Mutating a minibinder against a molybdopterin synthase subunit

The surface this binder covers runs across the target's beta strands and out along its C-terminal tail, with nonpolar side chains in the middle and charged ones at the edges. The target is the molybdopterin synthase sulfur carrier subunit from Bacteroidota.

Target sequence: MKTQKLKILFFGMTAEASGCRELQTDCLPTTGDLQKTLLEKFPLLKTQNFTLAVNEQVVNHGLHPLEAGDEIALLPPFSGG

Starting binder, 82 residues: GNGSKKKYSKDKLIKLLEKVDVNDKKSKKAGEKFAEENEDLLIEYIDDPKFYDIFAKKFLQSKPGYRVFTKIIDKRYEKVYQ

Modelled complex:
């Protein structure tokens, strides 16, 4: 049976705030659930804005569903979207 | 070795970047070629917030552009983080 993990990649200042470039974590239902967990684990991320991408595609809200094996990136923020 | 060789000022590179079309198969190759040809300058200028915003808005619209964008960010932060 395969593990139910997400792969998290930290880019730019988010790598500095987390102290790592990559992390695996248990799968969660949505991007909002994941973001909450990451902010609890890495408090320095709370003082930053950042953009999420799921499987190389930028998402702009916390209701994007996640599945095991998904790759999520934290990117420095940009205007618009 | 020879680390970088400037071809464009920041303002000139911004103007070229704004004109690159990255949203379809033909435009995908143009965006990738642009980034490959200007990689050192992109790494140099990406800390400027205005440049970053223009580059991100342009390249994060597609998976090929995303890969180019994240490669540049990663290379810049590897130098700083290490």
């Amino acid at each position: 049976m395969k593990t139910q993990k997400l792969k998290i990649l930290f880019f730019g200042m988010t790598a500095e705030a987390s102290g790592c470039r990559e992390l695996q974590t248990d799968c969660l239902p949505t991007t909002g659930d994941l973001q909450k967990t990451l902010l609890e684990k890495f408090p320095l991320l709370k003082t930053q804005n950042f953009t999420l991408a799921v499987n190389e595609q930028v998402v702009n809200h916390g209701l994007h569903p996640l599945e095991a094996g998904d790759e999520i990136a934290l990117l420095p923020p940009f205007s618009g979207g | 070795g020879n680390g970088s060789k400037k071809k464009y000022s920041k303002d000139k590179l911004i103007k070229l970047l704004e004109k690159v079309d990255v949203n379809d198969k033909k435009s995908k190759k143009a965006g990738e070629k642009f980034a490959e040809e200007n990689e050192d300058l992109l790494i140099e200028y990406i800390d400027d917030p205005k440049f970053y915003d223009i580059f991100a808005k342009k390249f994060l619209q597609s998976k090929p552009g995303y890969r180019v964008f994240t490669k540049i960010i990663d290379k810049r932060y590897e130098k700083v983080y290490q």

Every structure and every change in binding here is a prediction, not a measurement. Each step mutates the parent, the best design so far, and mutations carry forward only where stated. Mutated residues are always the binder's, and target residues are marked as such.

Step 1. Ala56→Leu and Leu60→Asp alter two residues resting on target Phe78; Leu60, in a loop, also reaches target Val58 and Leu75. The binder ends up with far worse predicted binding. No reliable pose emerges. Burying a carboxylate among nonpolar groups is probably costly, and Leu56 may add crowding.

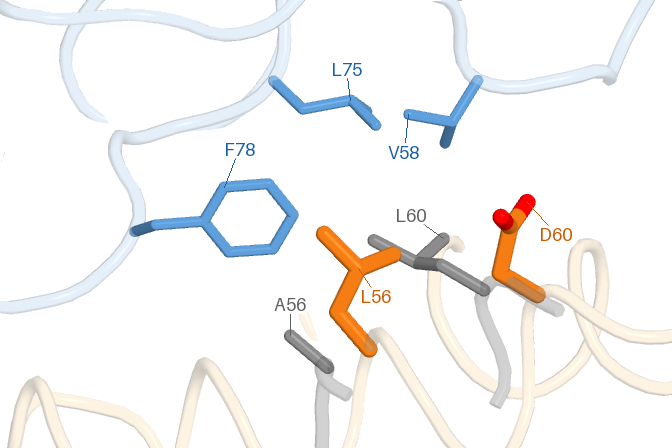
Leu60→Asp and Ala56→Leu near target Val58, Leu75 and Phe78, with old side chains gray, new ones orange and target residues blue. Throughout, dashed lines are the polar contacts of just the one model drawn; the text counts only contacts that most of the models share.

Step 2. Lys63→Arg, Arg67→Lys, Asp74→Glu and Tyr77→Leu lie along helix 4. The first two positions touch target Glu56, Asp74 meets target Phe11 and Arg21, and Tyr77 covers target Gly12. Applied to the parent, the set is predicted to disfavor binding. Both new basic residues pair with target Glu56, but Glu74 forfeits the salt bridge to target Arg21, which Leu77 now touches. Losing the ring at 77 may contribute.

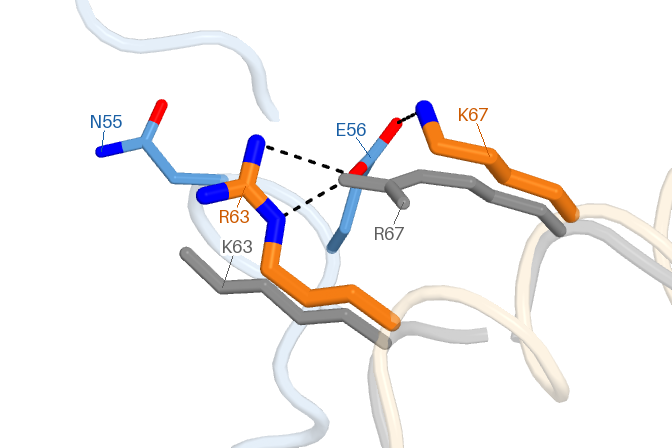
Lys63→Arg and Arg67→Lys beside target Asn55 and Glu56.

Step 3. Arg67→Lys and Thr70→Glu change a salt bridge to target Glu56 and a contact with target Phe11. The mutant's computed binding is greatly diminished. Lys67 keeps the bridge, but Glu70 lies near target Glu56 and Glu71, so charge repulsion is a likely cause.

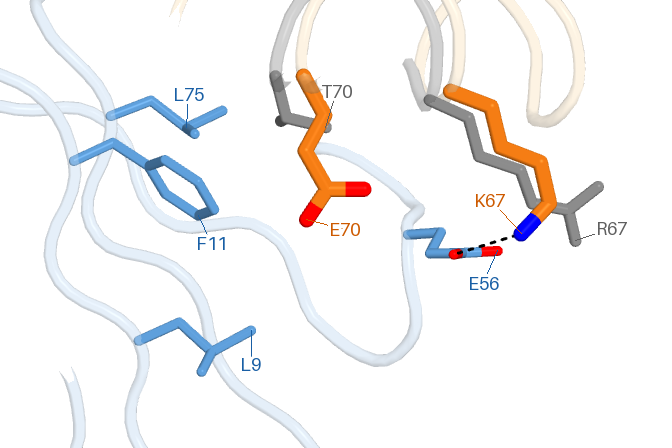
Thr70→Glu and Arg67→Lys with target Phe11, Glu56 and Leu75.

Step 4. Lys63→Pro and Asp74→Pro replace one residue touching target Glu56 and another touching target Phe11 and Arg21. The variant is predicted to perform far worse than the parent. The binder docks differently, and Pro63 has no lasting contact. Proline lacks a backbone NH and probably distorts helix 4.

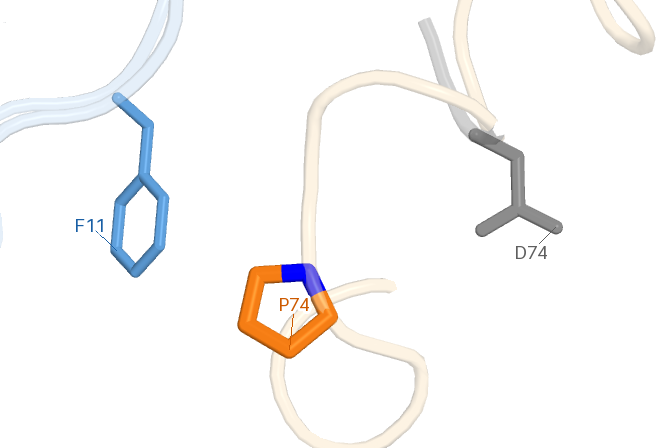
Asp74→Pro beside target Phe11, with the old binder laid onto the new pose.

Step 5. Ala56→Asn, Tyr66→Pro, Tyr77→Thr and Tyr81→Val affect contacts with target Phe78, Ala53 and Glu56, Gly12, and Glu16, respectively. Modelled binding ends up much worse. Without a dependable pose, we can only suspect the helical proline and the loss of three aromatic rings.

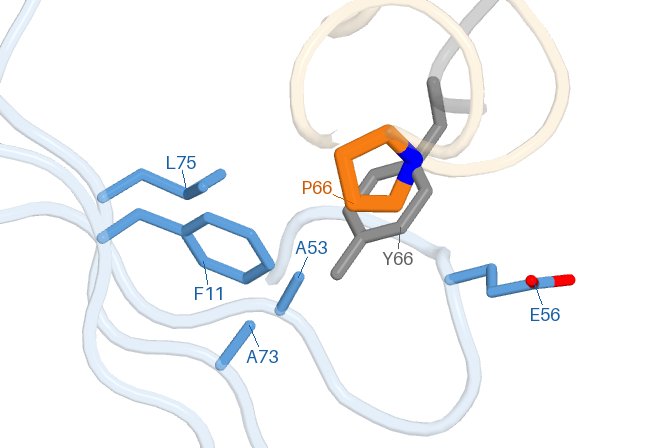
Tyr66→Pro near target Ala53, Glu56 and Leu75, with the variant laid onto the parent's pose.

Step 6. Ile43→Val changes a helix 2 residue with no regular target contact, and Ile73→Leu one that leans on target Phe11. The pair is predicted to favor binding and carries forward. Leu73 keeps that contact and adds target Pro76. Branching farther from the backbone may improve the fit, though neither mutation is tested alone.

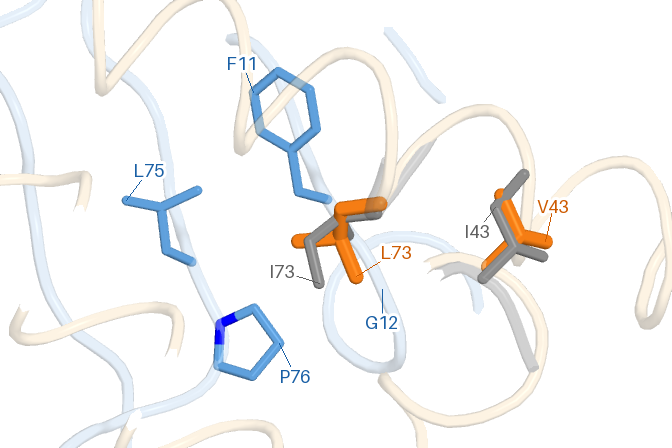
Ile73→Leu and Ile43→Val, with target Phe11, Gly12, Leu75 and Pro76.

Step 7. Phe69→Leu comes with Glu78→Asp. Phe69 has no consistent target partner, and Glu78 only grazes target Arg21. Computed binding is enhanced, and this mutant becomes the parent. Asp78 forms a salt bridge with target Arg21, which also gains a backbone hydrogen bond with binder Asp74, while binder Tyr52 picks up target Pro77. The shorter acid may place its charge better, and Leu69 could help indirectly.

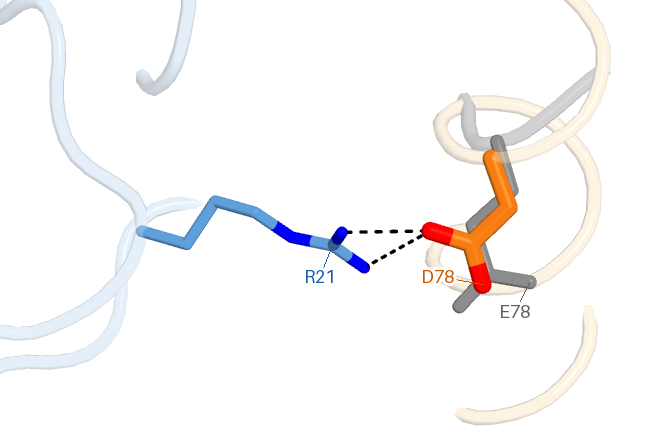
Glu78→Asp beside target Arg21.

Step 8. Gly1→Ser at the N-terminus joins Lys28→Leu, Gly31→Ala and Leu42→Phe in helix 2, all without sustained target contact. The variant is expected to outperform the parent, and all four carry forward. The new residues do not engage the target either, so contacts cannot explain the gain. A steadier binder fold is one possibility.

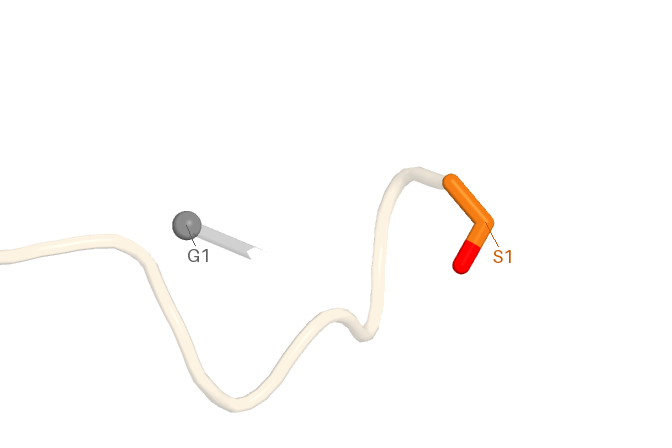
Gly1→Ser, with the old binder laid onto the new pose and no target residue near enough to draw.

Step 9. Lys57→Ile, Tyr66→Phe, Leu69→Phe and Thr70→Leu come together. Lys57 meets target Phe78 and Ser79, Tyr66 target Ala53 and Glu56, and Thr70 target Phe11; Leu69 brushes target Leu75. The binder ends up far worse in predicted binding. Ile57 cannot hydrogen-bond to target Ser79, and binder Leu60, Lys63 and Leu73 each lose a contact. Added bulk may push the surfaces out of register.

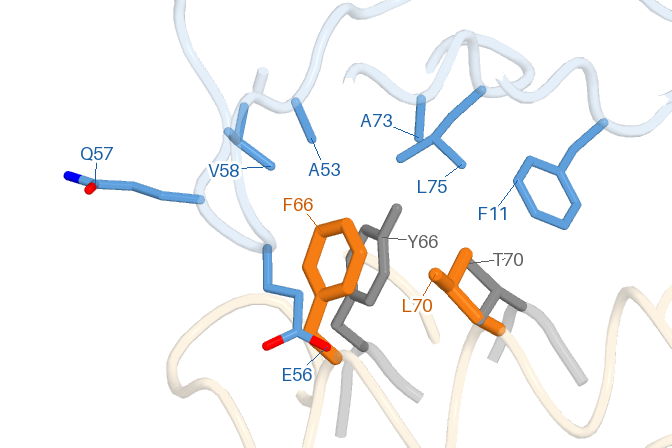
Tyr66→Phe and Thr70→Leu among target Phe11, Ala53, Glu56 and Leu75.

Step 10. Asp53→Glu and Tyr81→Gln replace hydrogen-bond partners of target Ser79 and Glu16, respectively. Applied to the parent, they are predicted to be binding-neutral. Glu53 keeps its hydrogen bonds and adds packing against target Phe78 and Ser79, while Gln81 disengages. Either the effects cancel or both are small.

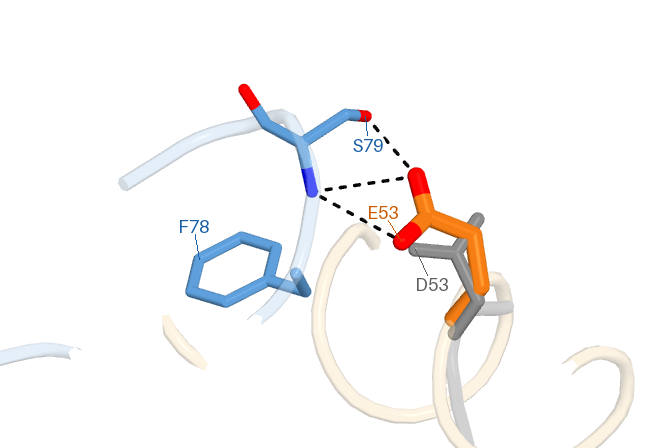
Asp53→Glu beside target Phe78 and Ser79.

Step 11. Tyr77→Phe and Tyr81→Phe remove hydroxyls from one ring lying on target Ala15 and Arg21 and another on target Glu16. The mutant's modelled binding is preserved. Both rings keep their packing, so the lost hydrogen bond to target Glu16 seems to matter little.

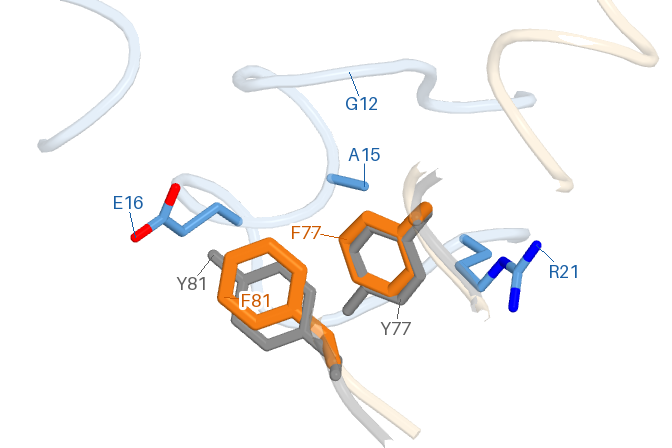
Tyr77→Phe and Tyr81→Phe with target Ala15, Glu16 and Arg21.

Step 12. Tyr52→Glu accompanies Lys63→Arg, Arg67→Asp and Tyr77→Ser. Tyr52 lies along target Pro76, Pro77 and Phe78, both basic residues touch target Glu56, and Tyr77 covers target Ala15 and Arg21. The variant is predicted to perform much worse than the parent. Its pose is uncertain, but removing two rings and facing target Glu56 with an acid are plausible causes.

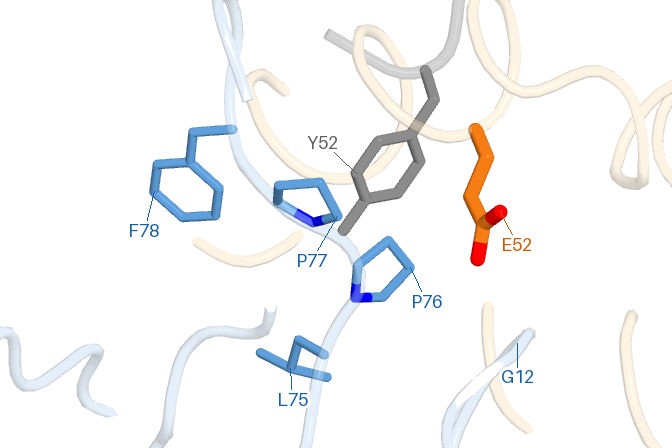
Tyr52→Glu near target Pro76, Pro77 and Phe78.

Step 13. Asp53→Pro, Arg67→Lys, Thr70→His and Leu73→Val alter the partners of target Ser79 and Glu56 and two neighbors of target Phe11. Expected binding ends up far worse. No trustworthy pose results. Proline cannot make the side-chain hydrogen bonds of Asp53, and the changes at 70 and 73 may spoil the fit around target Phe11.

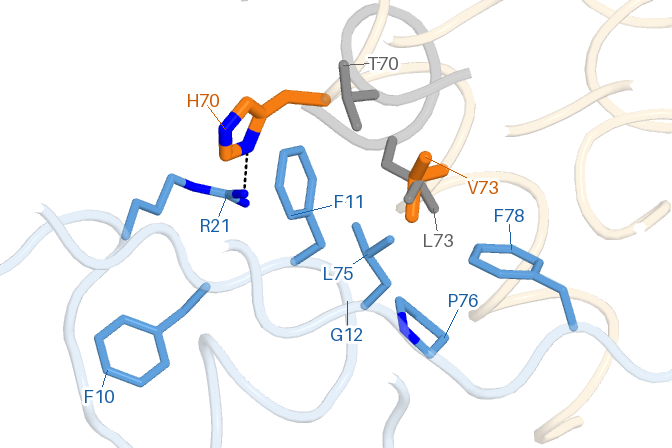
Leu73→Val and Thr70→His near target Phe11, Leu75 and Pro76.

Step 14. Arg67→Gln and Asp78→Asn neutralize the salt-bridge partners of target Glu56 and Arg21. The pair is computed to leave binding about unchanged. Each amide hydrogen-bonds to the same partner as before, suggesting that a polar contact suffices here.

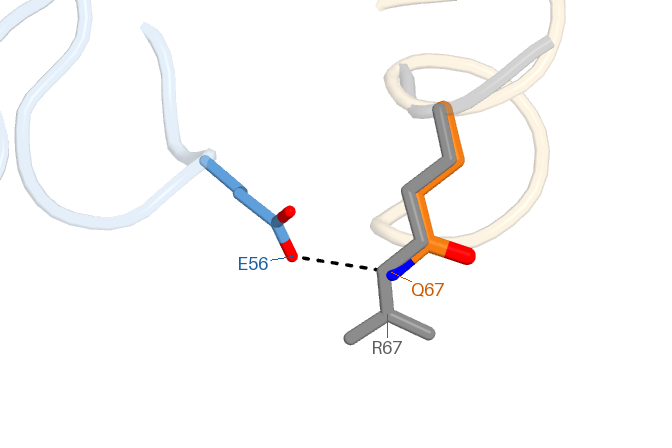
Arg67→Gln beside target Glu56.

Step 15. Tyr66→Phe and Tyr77→Pro change one ring on target Ala53 and Glu56 and another on target Ala15 and Arg21. The mutant's predicted binding is diminished. Phe66 keeps its contacts, but Pro77 makes none that persist, and binder Tyr81 leaves target Glu16. Proline probably unsettles the end of helix 4.

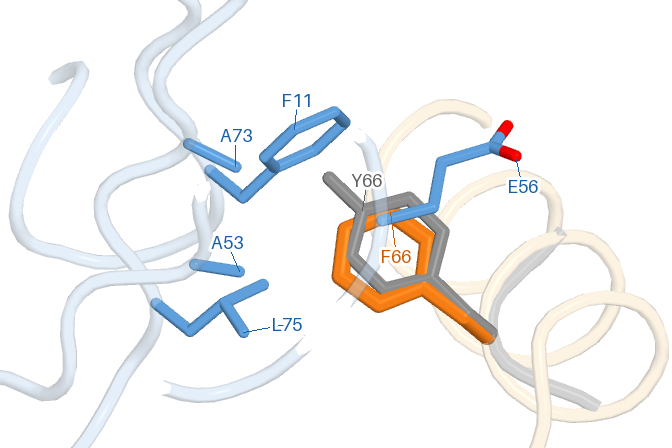
Tyr66→Phe near target Ala53, Glu56 and Leu75.

Step 16. Lys57→Arg alters a contact with target Phe78 and Ser79, and Asp74→Thr one with target Phe11 and Arg21. The variant is expected to perform on par with the parent. Arg57 keeps both partners, while Thr74 scarcely reaches its own. The salt bridge at 74 may be dispensable, unless Arg57 compensates.

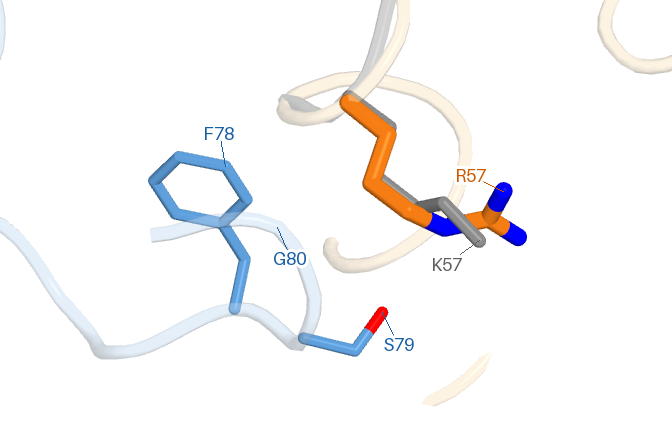
Lys57→Arg beside target Phe78, Ser79 and Gly80.

Step 17. Leu60→Ala trims a residue spanning target Val58, Leu75 and Phe78, while Leu73→Phe enlarges one on target Phe11 and Pro76. Together they are predicted to disfavor binding. Ala60 retains only target Phe78. Phe73 adds target Gly12 and Leu75, but binder Lys57 and Asp74 lose contacts. A gap at 60 or crowding at 73 could be responsible.

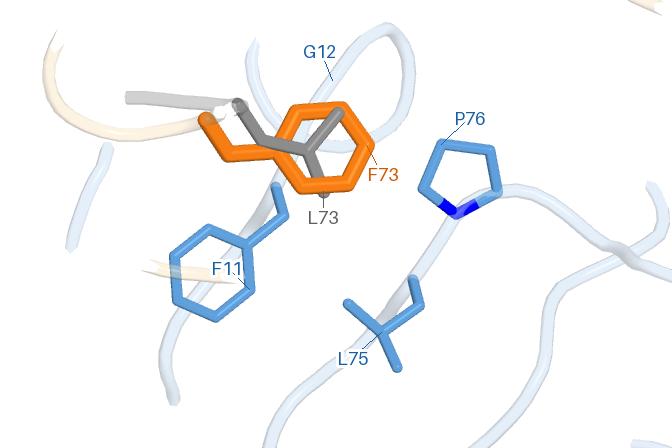
Leu73→Phe among target Phe11, Gly12, Leu75 and Pro76.

The best design is that of step 8, with far better predicted binding than the start. It carries Gly1→Ser, Lys28→Leu, Gly31→Ala, Leu42→Phe, Ile43→Val, Phe69→Leu, Ile73→Leu and Glu78→Asp.

Final sequence: SNGSKKKYSKDKLIKLLEKVDVNDKKSLKAAEKFAEENEDLFVEYIDDPKFYDIFAKKFLQSKPGYRVLTKILDKRYDKVYQ

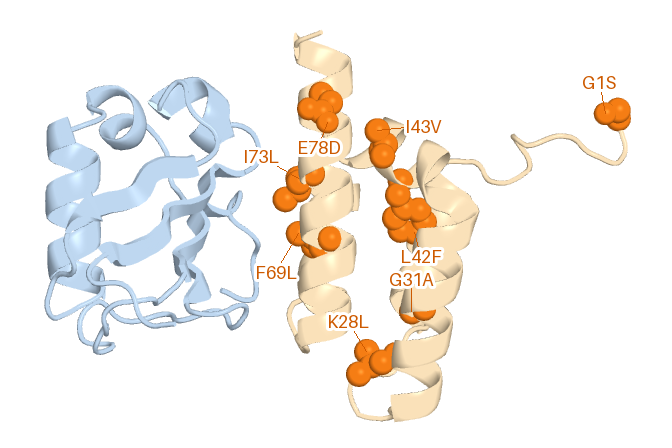
The final complex, with the target pale blue, the binder pale orange and side chains that differ from the start as orange spheres.

What does this target want? Since no mutation is tested alone, each preference is an inference. Along the target's tail, the predictions favor binder Tyr52, a small Ala56 and a nonpolar Leu60 around target Phe78, with an acid at 53 and lysine or arginine at 57 bonding to target Ser79. Over the strands, they favor binder Tyr66 on target Ala53, and compact Thr70 with Leu73 on target Phe11.

At the edges, they favor an aromatic ring at binder position 77, a basic or amide side chain at 67 for target Glu56, and a short acid or amide at 78 for target Arg21. They disfavor prolines in the interface helices, acids at binder positions 52, 60 or 70, a shortened side chain at 60 and extra bulk at 70.